A phenylalanine on a strand of the bacterial chaperone NapD lies beside a helix, in the site that this nanobody is modelled to cover. All structures and effects here are computed rather than measured, and come from comparing predicted interfaces.

The target sequence is: MPIAGVVILTREEMTSQVLNQLQNVENVTTYGVHKNNNIVAVFEGQTPKELERINDKLINEVPGILGIYPAYVNYEDVEEQND

The starting nanobody is: QVQLQESGGGLVMTGGSLRLSCAVSGRTFGGYNYAWFRQAPGKEREFVSGMRQSDGATYSADSVKDRFTISRDKTKNTVYLQMNSLKPEDTAVYYCAAVNPFAFGTTFGEDDVKYWGQGTQVTVSS

Predicted structure:
Amino acid sequence: MPIAGVVILTREEMTSQVLNQLQNVENVTTYGVHKNNNIVAVFEGQTPKELERINDKLINEVPGILGIYPAYVNYEDVEEQND
Amino acid sequence: QVQLQESGGGLVMTGGSLRLSCAVSGRTFGGYNYAWFRQAPGKEREFVSGMRQSDGATYSADSVKDRFTISRDKTKNTVYLQMNSLKPEDTAVYYCAAVNPFAFGTTFGEDDVKYWGQGTQVTVSS
């Protein structure tokens, strides 16, 4: 199953609100916050397009997200390349 | 939204060099992969070179891989395509593209592209 490690950049005053909303999002797991507004998370999906849809959904529906930056993407079940 | 503005195209002699620039503006420079595509008259648009933002890895089509190099300047939010040893068959409109940050593989397809630039013409004369 493809997974992506991401950093979710938030408005500093909204990090707690974003964290609360992310707890209810299927296929997203958070692992902590760095520098007050950098949420470390993992997305799980079946395809790169599904991961993109998760990304777009969060940006469009969760107030306080400024951007999402992939740091690691694993496609072991789909191809041999691993980044 | 992300906006892409290409520049640096023009007329060049066979064997010459050009550097294309793609100024990236909008929400984020770091949230997308970037690529160059090109379309010659009467042909389909094809992948030229791409860059993965997460690790900086680059990929180039076999037809250009020893001659073209994609790079970036994060301080200027700009992606470049250095084109050396140009040939008449390199004549095309070149497009900058912002690519699905989760796309995989060594090349990107048009289906992976989220935003396109307007294109810049490169003409290589013999």
């Amino acid at each position: 199953m493809p997974i992506a490690g991401v950093v979710i950049l938030t408005r500093e005053e909204m990090t707690s609100q974003v964290l609360n909303q992310l707890q209810n999002v299927e296929n997203v797991t958070t692992y902590g916050v760095h520098k007050n507004n950098n949420i470390v998370a993992v997305f799980e999906g079946q395809t790169p397009k599904e991961l993109e849809r998760i990304n777009d959904k969060l940006i469009n529906e969760v107030p306080g997200i400024l951007g999402i930056y992939p740091a690691y993407v694993n496609y072991e079940d789909v191809e041999e390349q691993n980044d | 939204q992300v906006q892409l503005q290409e520049s640096g195209g023009g007329l060049v002699m066979t064997g010459g060099s050009l550097r294309l620039s793609c100024a990236v503006s909008g929400r984020t420079f770091g949230g997308y992969n970037y690529a160059w595509f090109r379309q010659a008259p009467g042909k389909e648009r094809e992948f030229v070179s791409g860059m993965r933002q997460s690790d900086g890895a680059t990929y180039s089509a076999d037809s250009v891989k020893d001659r073209f190099t994609i790079s970036r300047d994060k301080t200027k939010n700009t992606v470049y395509l250095q084109m050396n040893s140009l040939k008449p068959e390199d004549t095309a409109v070149y497009y900058c593209a912002a690519v699905n940050p989760f796309a995989f593989g060594t090349t990107f397809g048009e289906d992976d592209v989220k935003y396109w630039g307007q294109g810049t013409q490169v003409t290589v004369s013999s």

Numbering is sequential along each chain and follows no antibody scheme. Every substitution is in the binder, and the starting design is the first running best.

## Two leucines in CDR3

What happens with Asn100Leu and Phe102Leu together? The pair is predicted to be very harmful. In the starting design, Asn100 hydrogen bonds to the backbone of target Pro48, while Phe102 sits in a pocket formed by NapD's Ala4, Val6, Phe43, Pro48, Leu51, Glu52, Asn55 and Pro70. The mutant cannot be placed reliably, which may reflect the loss of the amide, the ring or both.

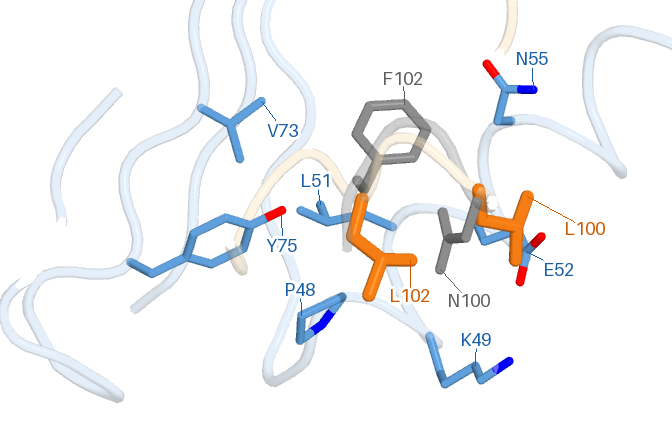
Phe102Leu and Asn100Leu are laid onto the earlier pose, with old side chains gray, new ones orange, and target residues including Pro48, Leu51 and Glu52 blue. In every panel, a dashed line is a polar contact in that particular model; the text goes by what most predictions agree on, which may be fewer bonds.

## Isoleucine at 102

How does Phe102Ile fare alone? This mutant is expected to be a much weaker binder. The pocket contacts give way to an uncertain placement. Isoleucine is hydrophobic too, so the pocket probably needs the reach and flat shape of a ring.

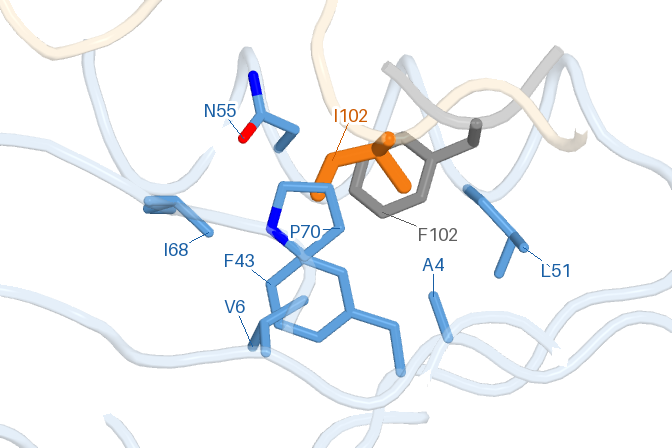
Phe102Ile is shown with target residues including Ala4, Val6, Phe43 and Leu51.

## Neighbours at 102 and 103

What do Phe102Tyr and Ala103Val do? They are predicted to be helpful, and both enter the running best. Tyrosine keeps most of the pocket contacts and adds a hydrogen bond to target Asn55. Valine, like alanine, only grazes target Pro48 and Tyr75. The new bond is a plausible explanation, though neither substitution is tested alone.

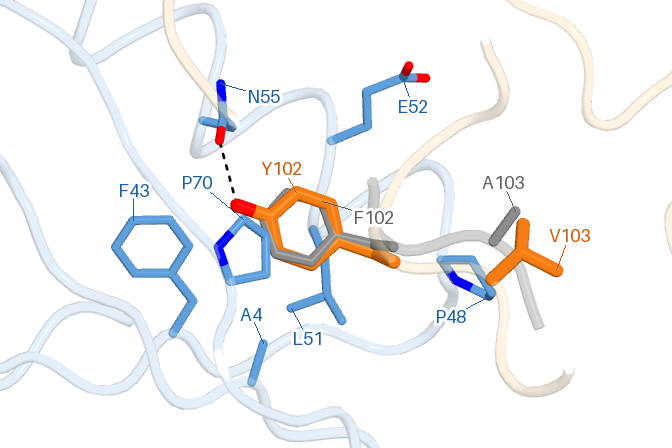
Phe102Tyr and Ala103Val appear with target residues including Phe43, Pro48 and Asn55.

## Positions 29 and 114

What follows from Phe29Val with Lys114Phe? The combination is predicted to be strongly harmful. Phe29 in CDR1 normally rests against target Ile59, and Lys114 in CDR3 forms salt bridges with target Glu52 and Asp56. The mutant has no dependable binding geometry, so lost charge pairing and reduced packing both remain possible causes.

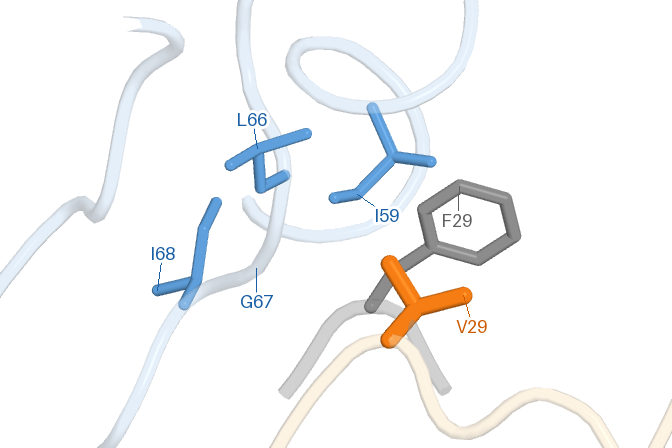
Phe29Val is shown with target Ile59, Leu66, Gly67 and Ile68.

## Positions 54 and 102

How about Ser54Phe with Tyr102Leu? A far weaker binder is expected. In the running best, Ser54 in CDR2 touches target Ala71 and Tyr102 fills the pocket, but the mutant's position is unresolved. This fits a need for a ring at 102, although Phe54 may contribute.

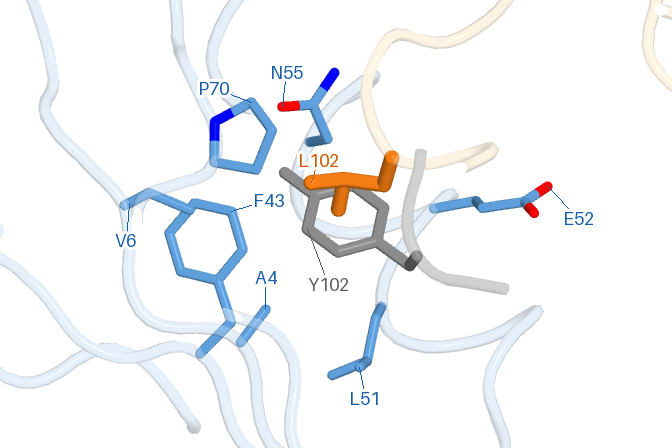
Tyr102Leu appears among target residues including Phe43, Leu51 and Asn55.

## Positions 100 and 102

Where do Asn100Ile and Tyr102Phe lead? They are predicted to be very harmful. They remove the groups that hydrogen bond to target Pro48 and Asn55, and no trustworthy complex emerges. Since the starting design accommodates Phe102, suspicion falls on Ile100, without proof.

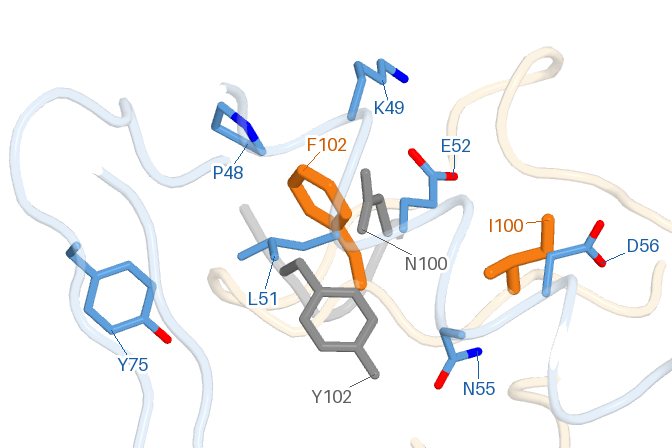
Tyr102Phe and Asn100Ile are drawn with target residues including Pro48, Glu52 and Asn55.

## Positions 29 and 99

What is the effect of Phe29Leu plus Val99Ser? The pair is predicted to be harmless but no improvement, and is not kept. Leu29 gives up target Ile59 and only brushes Leu66 and Tyr69, while CDR3 position 99 has no lasting contact before or after. Binder Thr28 takes over at Ile59, and binder Gln53 gains a hydrogen bond to the backbone of target Pro70. Binder Asp111 loses its bond to target Lys49, so gains and losses may cancel.

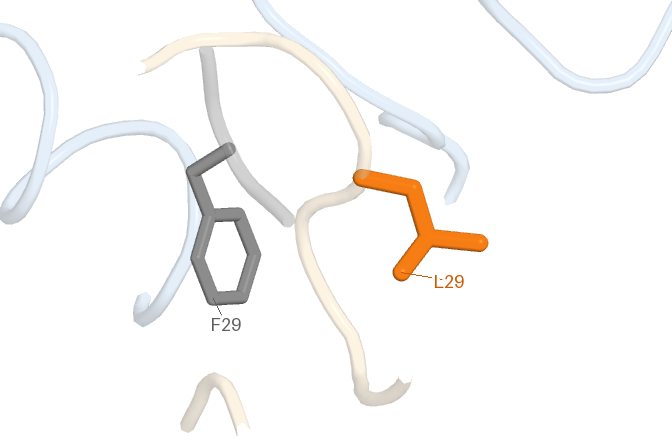
Phe29Leu is shown with the old binder laid onto the new pose and no target residue close enough to draw.

## Histidine at 104

What does Phe104His change? Predicted binding stays about level, and the running best stands. Either ring at this CDR3 position lies against target Tyr75, which suggests that the contact tolerates a smaller, more polar partner.

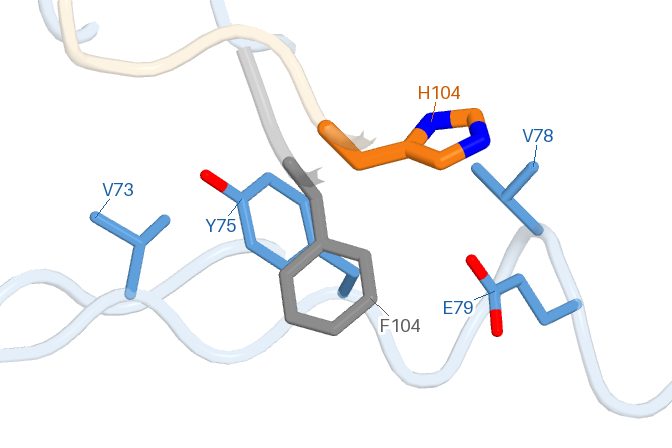
Phe104His appears with target Val73, Tyr75, Val78 and Glu79.

## Glycine at 111

And Asp111Gly, further along CDR3? It is predicted to be harmless, with no gain to carry forward. The hydrogen bond to target Lys49 comes from the binder's backbone and survives with glycine, so the acidic side chain appears dispensable.

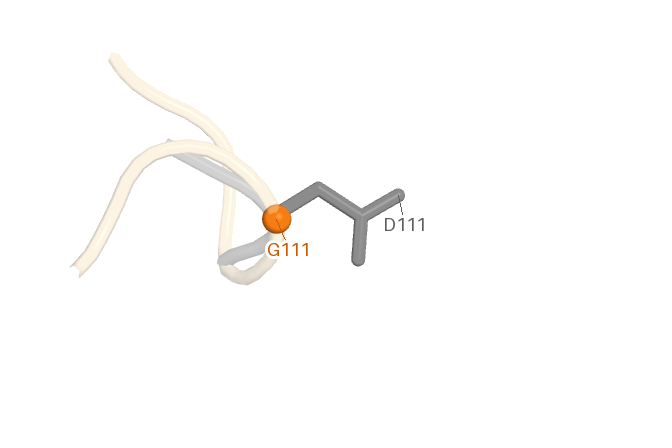
Asp111Gly is shown with no target residue near enough to draw.

## Positions 54 and 100

How does a mutant with Ser54Ile and Asn100Tyr compare? It is expected to be a much weaker binder. Ser54 touches target Ala71 and Asn100 sits against target Pro48 and Glu52, but their replacements cannot be located with confidence. A bulky tyrosine may be unable to reproduce asparagine's short link to the backbone, though the pair does not isolate that effect.

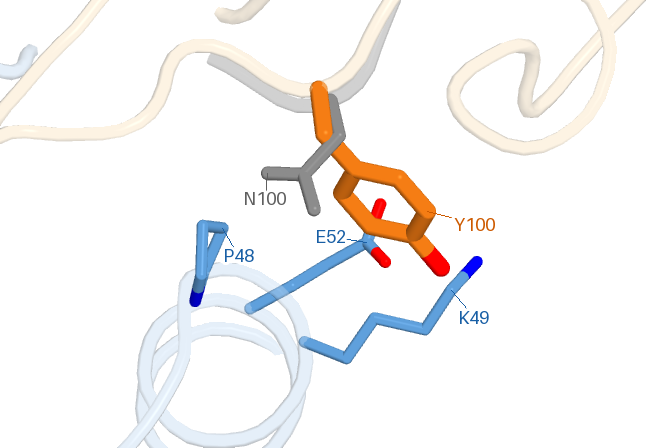
Asn100Tyr is laid onto the earlier pose beside target Pro48, Lys49 and Glu52.

## Positions 54 and 114

What comes of Ser54Phe with Lys114Glu? These are predicted to be severely harmful. Phe54 still meets target Ala71, but Glu114 replaces the salt bridges to target Glu52 and Asp56 with a negative charge right beside Glu52. Repulsion from this acidic helix face is a likely reason, though a cost from Phe54 is not excluded.

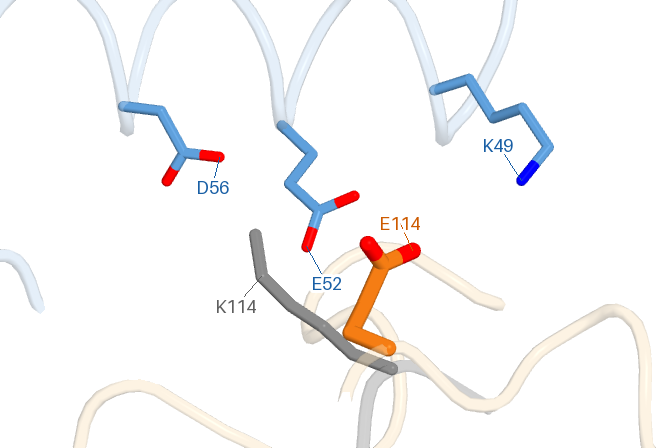
Lys114Glu is drawn with target Lys49, Glu52 and Asp56.

## Positions 29 and 54

What about Phe29His with Ser54Ile? The mutant is expected to be a stronger binder and becomes the running best. His29 retains the contact with target Ile59 and adds a hydrogen bond between its own backbone and that of target Ile68. Where serine meets only target Ala71, Ile54 spreads over Pro70, Ala71, Tyr72 and Val73, as suits a larger hydrophobic side chain. Either may supply the gain. The result also points toward Tyr100 as the trouble in the earlier Ile54 mutant.

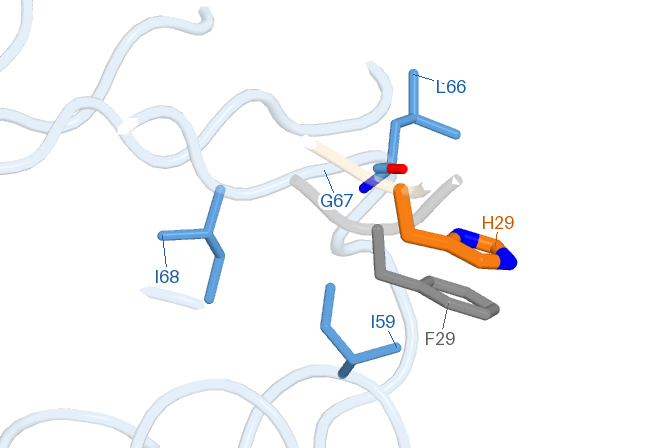
Phe29His appears with target Ile59, Leu66, Gly67 and Ile68.

## Positions 103 and 108

How do Val103Pro and Phe108Leu affect the design? They are predicted to be very harmful. Val103 now leans on target Pro48, Phe108 has no persistent target contact, and the mutant finds no convincing placement. Proline could distort the backbone beside Tyr102, or Phe108 could support CDR3 internally, but the contacts cannot decide this.

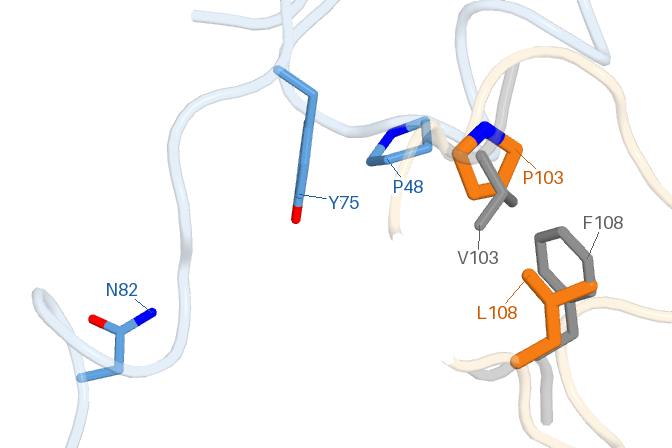
Val103Pro and Phe108Leu are shown with target Pro48, Tyr75 and Asn82.

## Valine at 31

What does Gly31Val do in CDR1? It is predicted to be helpful and is carried forward. Glycine only skims target Ile68, Tyr69 and Pro70, whereas valine settles against Tyr69. A compact hydrophobic side chain probably covers surface that glycine leaves open.

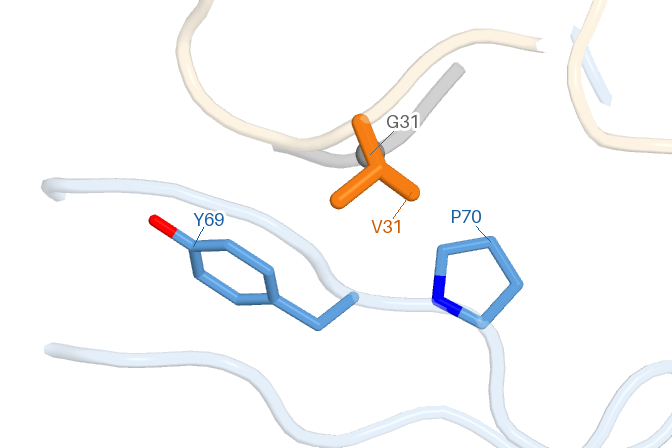
Gly31Val is drawn beside target Tyr69 and Pro70.

## Positions 31 and 102

What if Val31Tyr accompanies Tyr102Gly? A far weaker binder is expected. The running best touches target Tyr69 through Val31 and fills the pocket with Tyr102, while the mutant has no reliable arrangement. An emptied pocket would fit the other results at 102, and bulk at 31 may add to the cost.

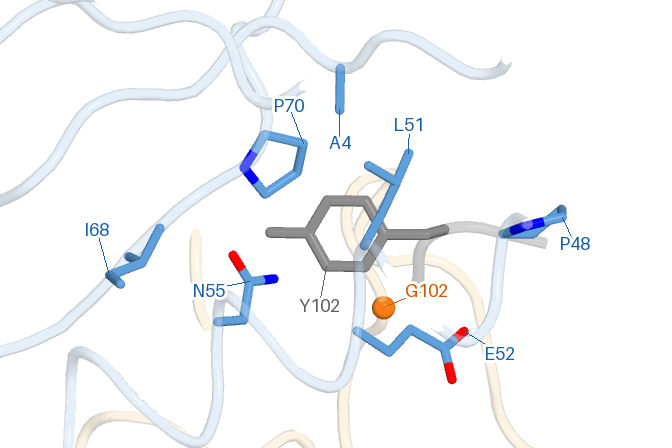
Tyr102Gly appears with target residues including Pro48, Leu51, Asn55 and Pro70.

## Leucine at 31

How does Val31Leu compare? It is predicted to be harmful, so valine stays. Leucine still contacts target Tyr69, but binder Ile54 loses its contact with target Ala71. The longer side chain may nudge the neighbouring CDR2 out of position.

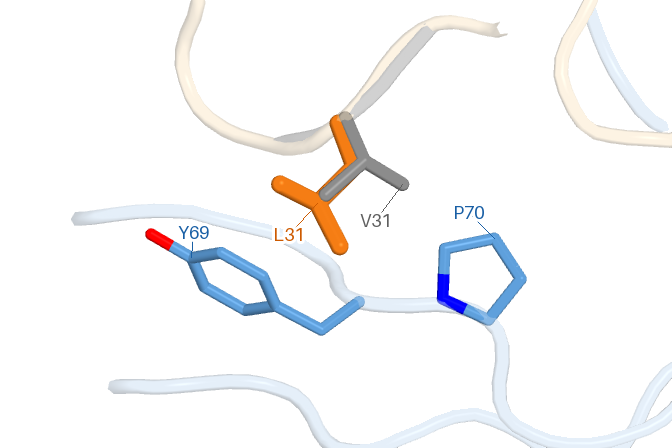
Val31Leu is shown beside target Tyr69 and Pro70.

## Positions 52 and 104

What results from Arg52Asn with Phe104His? This mutant is expected to be a stronger binder, and both substitutions are kept. CDR2 position 52 makes no regular target contact with either residue. At 104, packing against target Tyr75 gives way to a backbone hydrogen bond with it. Binder Ile54, Tyr102 and Val103 also pick up contacts with target Pro70, Val6 and Pro48, respectively. Since Phe104His alone is neutral in an earlier design, the gain may depend on an indirect effect of Asn52 or on the intervening substitutions.

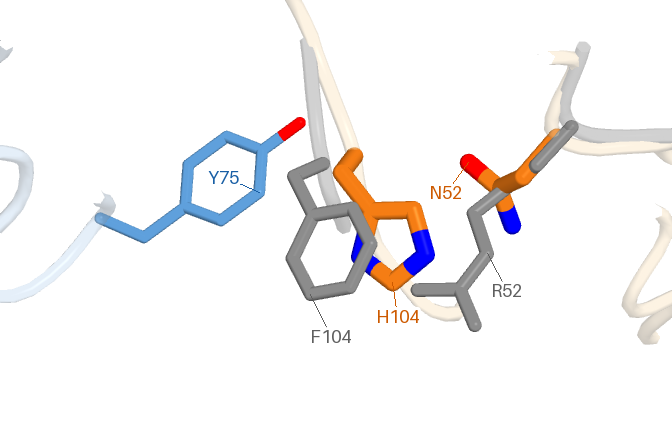
Phe104His and Arg52Asn are drawn with target Tyr75.

## Glutamate at 102

What is the effect of Tyr102Glu? It is predicted to be very harmful, leaving the running best unchanged. Tyrosine's pocket contacts and its bond to target Asn55 give way to a poorly defined complex. Glutamate lacks the ring and would presumably bury a charge among hydrophobic residues, close to the target's acidic Glu52.

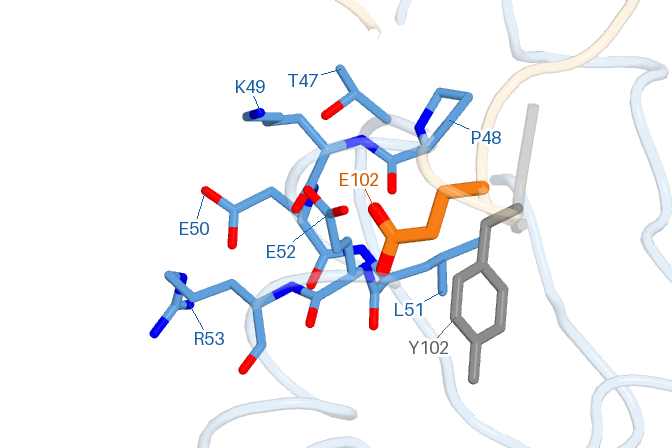
Tyr102Glu is laid onto the earlier pose near target residues including Pro48, Leu51 and Glu52.

## What NapD wants from a binder

The overall best design carries Phe29His, Gly31Val, Arg52Asn, Ser54Ile, Phe102Tyr, Ala103Val and Phe104His, and is expected to be a much stronger binder than the start.

Its sequence is: QVQLQESGGGLVMTGGSLRLSCAVSGRTHGVYNYAWFRQAPGKEREFVSGMNQIDGATYSADSVKDRFTISRDKTKNTVYLQMNSLKPEDTAVYYCAAVNPYVHGTTFGEDDVKYWGQGTQVTVSS

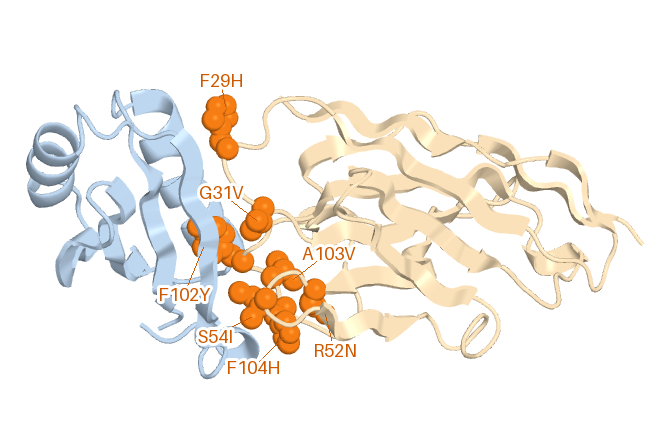
The final complex shows the target in pale blue and the binder in pale orange, with side chains that differ from the start as orange spheres.

Above all, the predictions favor an aromatic ring at binder position 102, in the pocket around target Phe43, with tyrosine also able to hydrogen bond to Asn55. They favor keeping Asn100 against the backbone of target Pro48 and a positive charge at 114 facing target Asp56, though both lessons rest on paired substitutions.

Along the target's strand, they favor a compact valine at 31 against Tyr69 and, as a pair, histidine at 29 by Ile59 and Ile68 with hydrophobic isoleucine at 54 over Pro70 to Tyr72. Binder position 104 accepts either ring tried, and 111 can do without its side chain. The predictions argue against aliphatic or acidic residues at 102 and leucine at 31 and, less directly, against large hydrophobic residues at 100, proline at 103 and a negative charge at 114.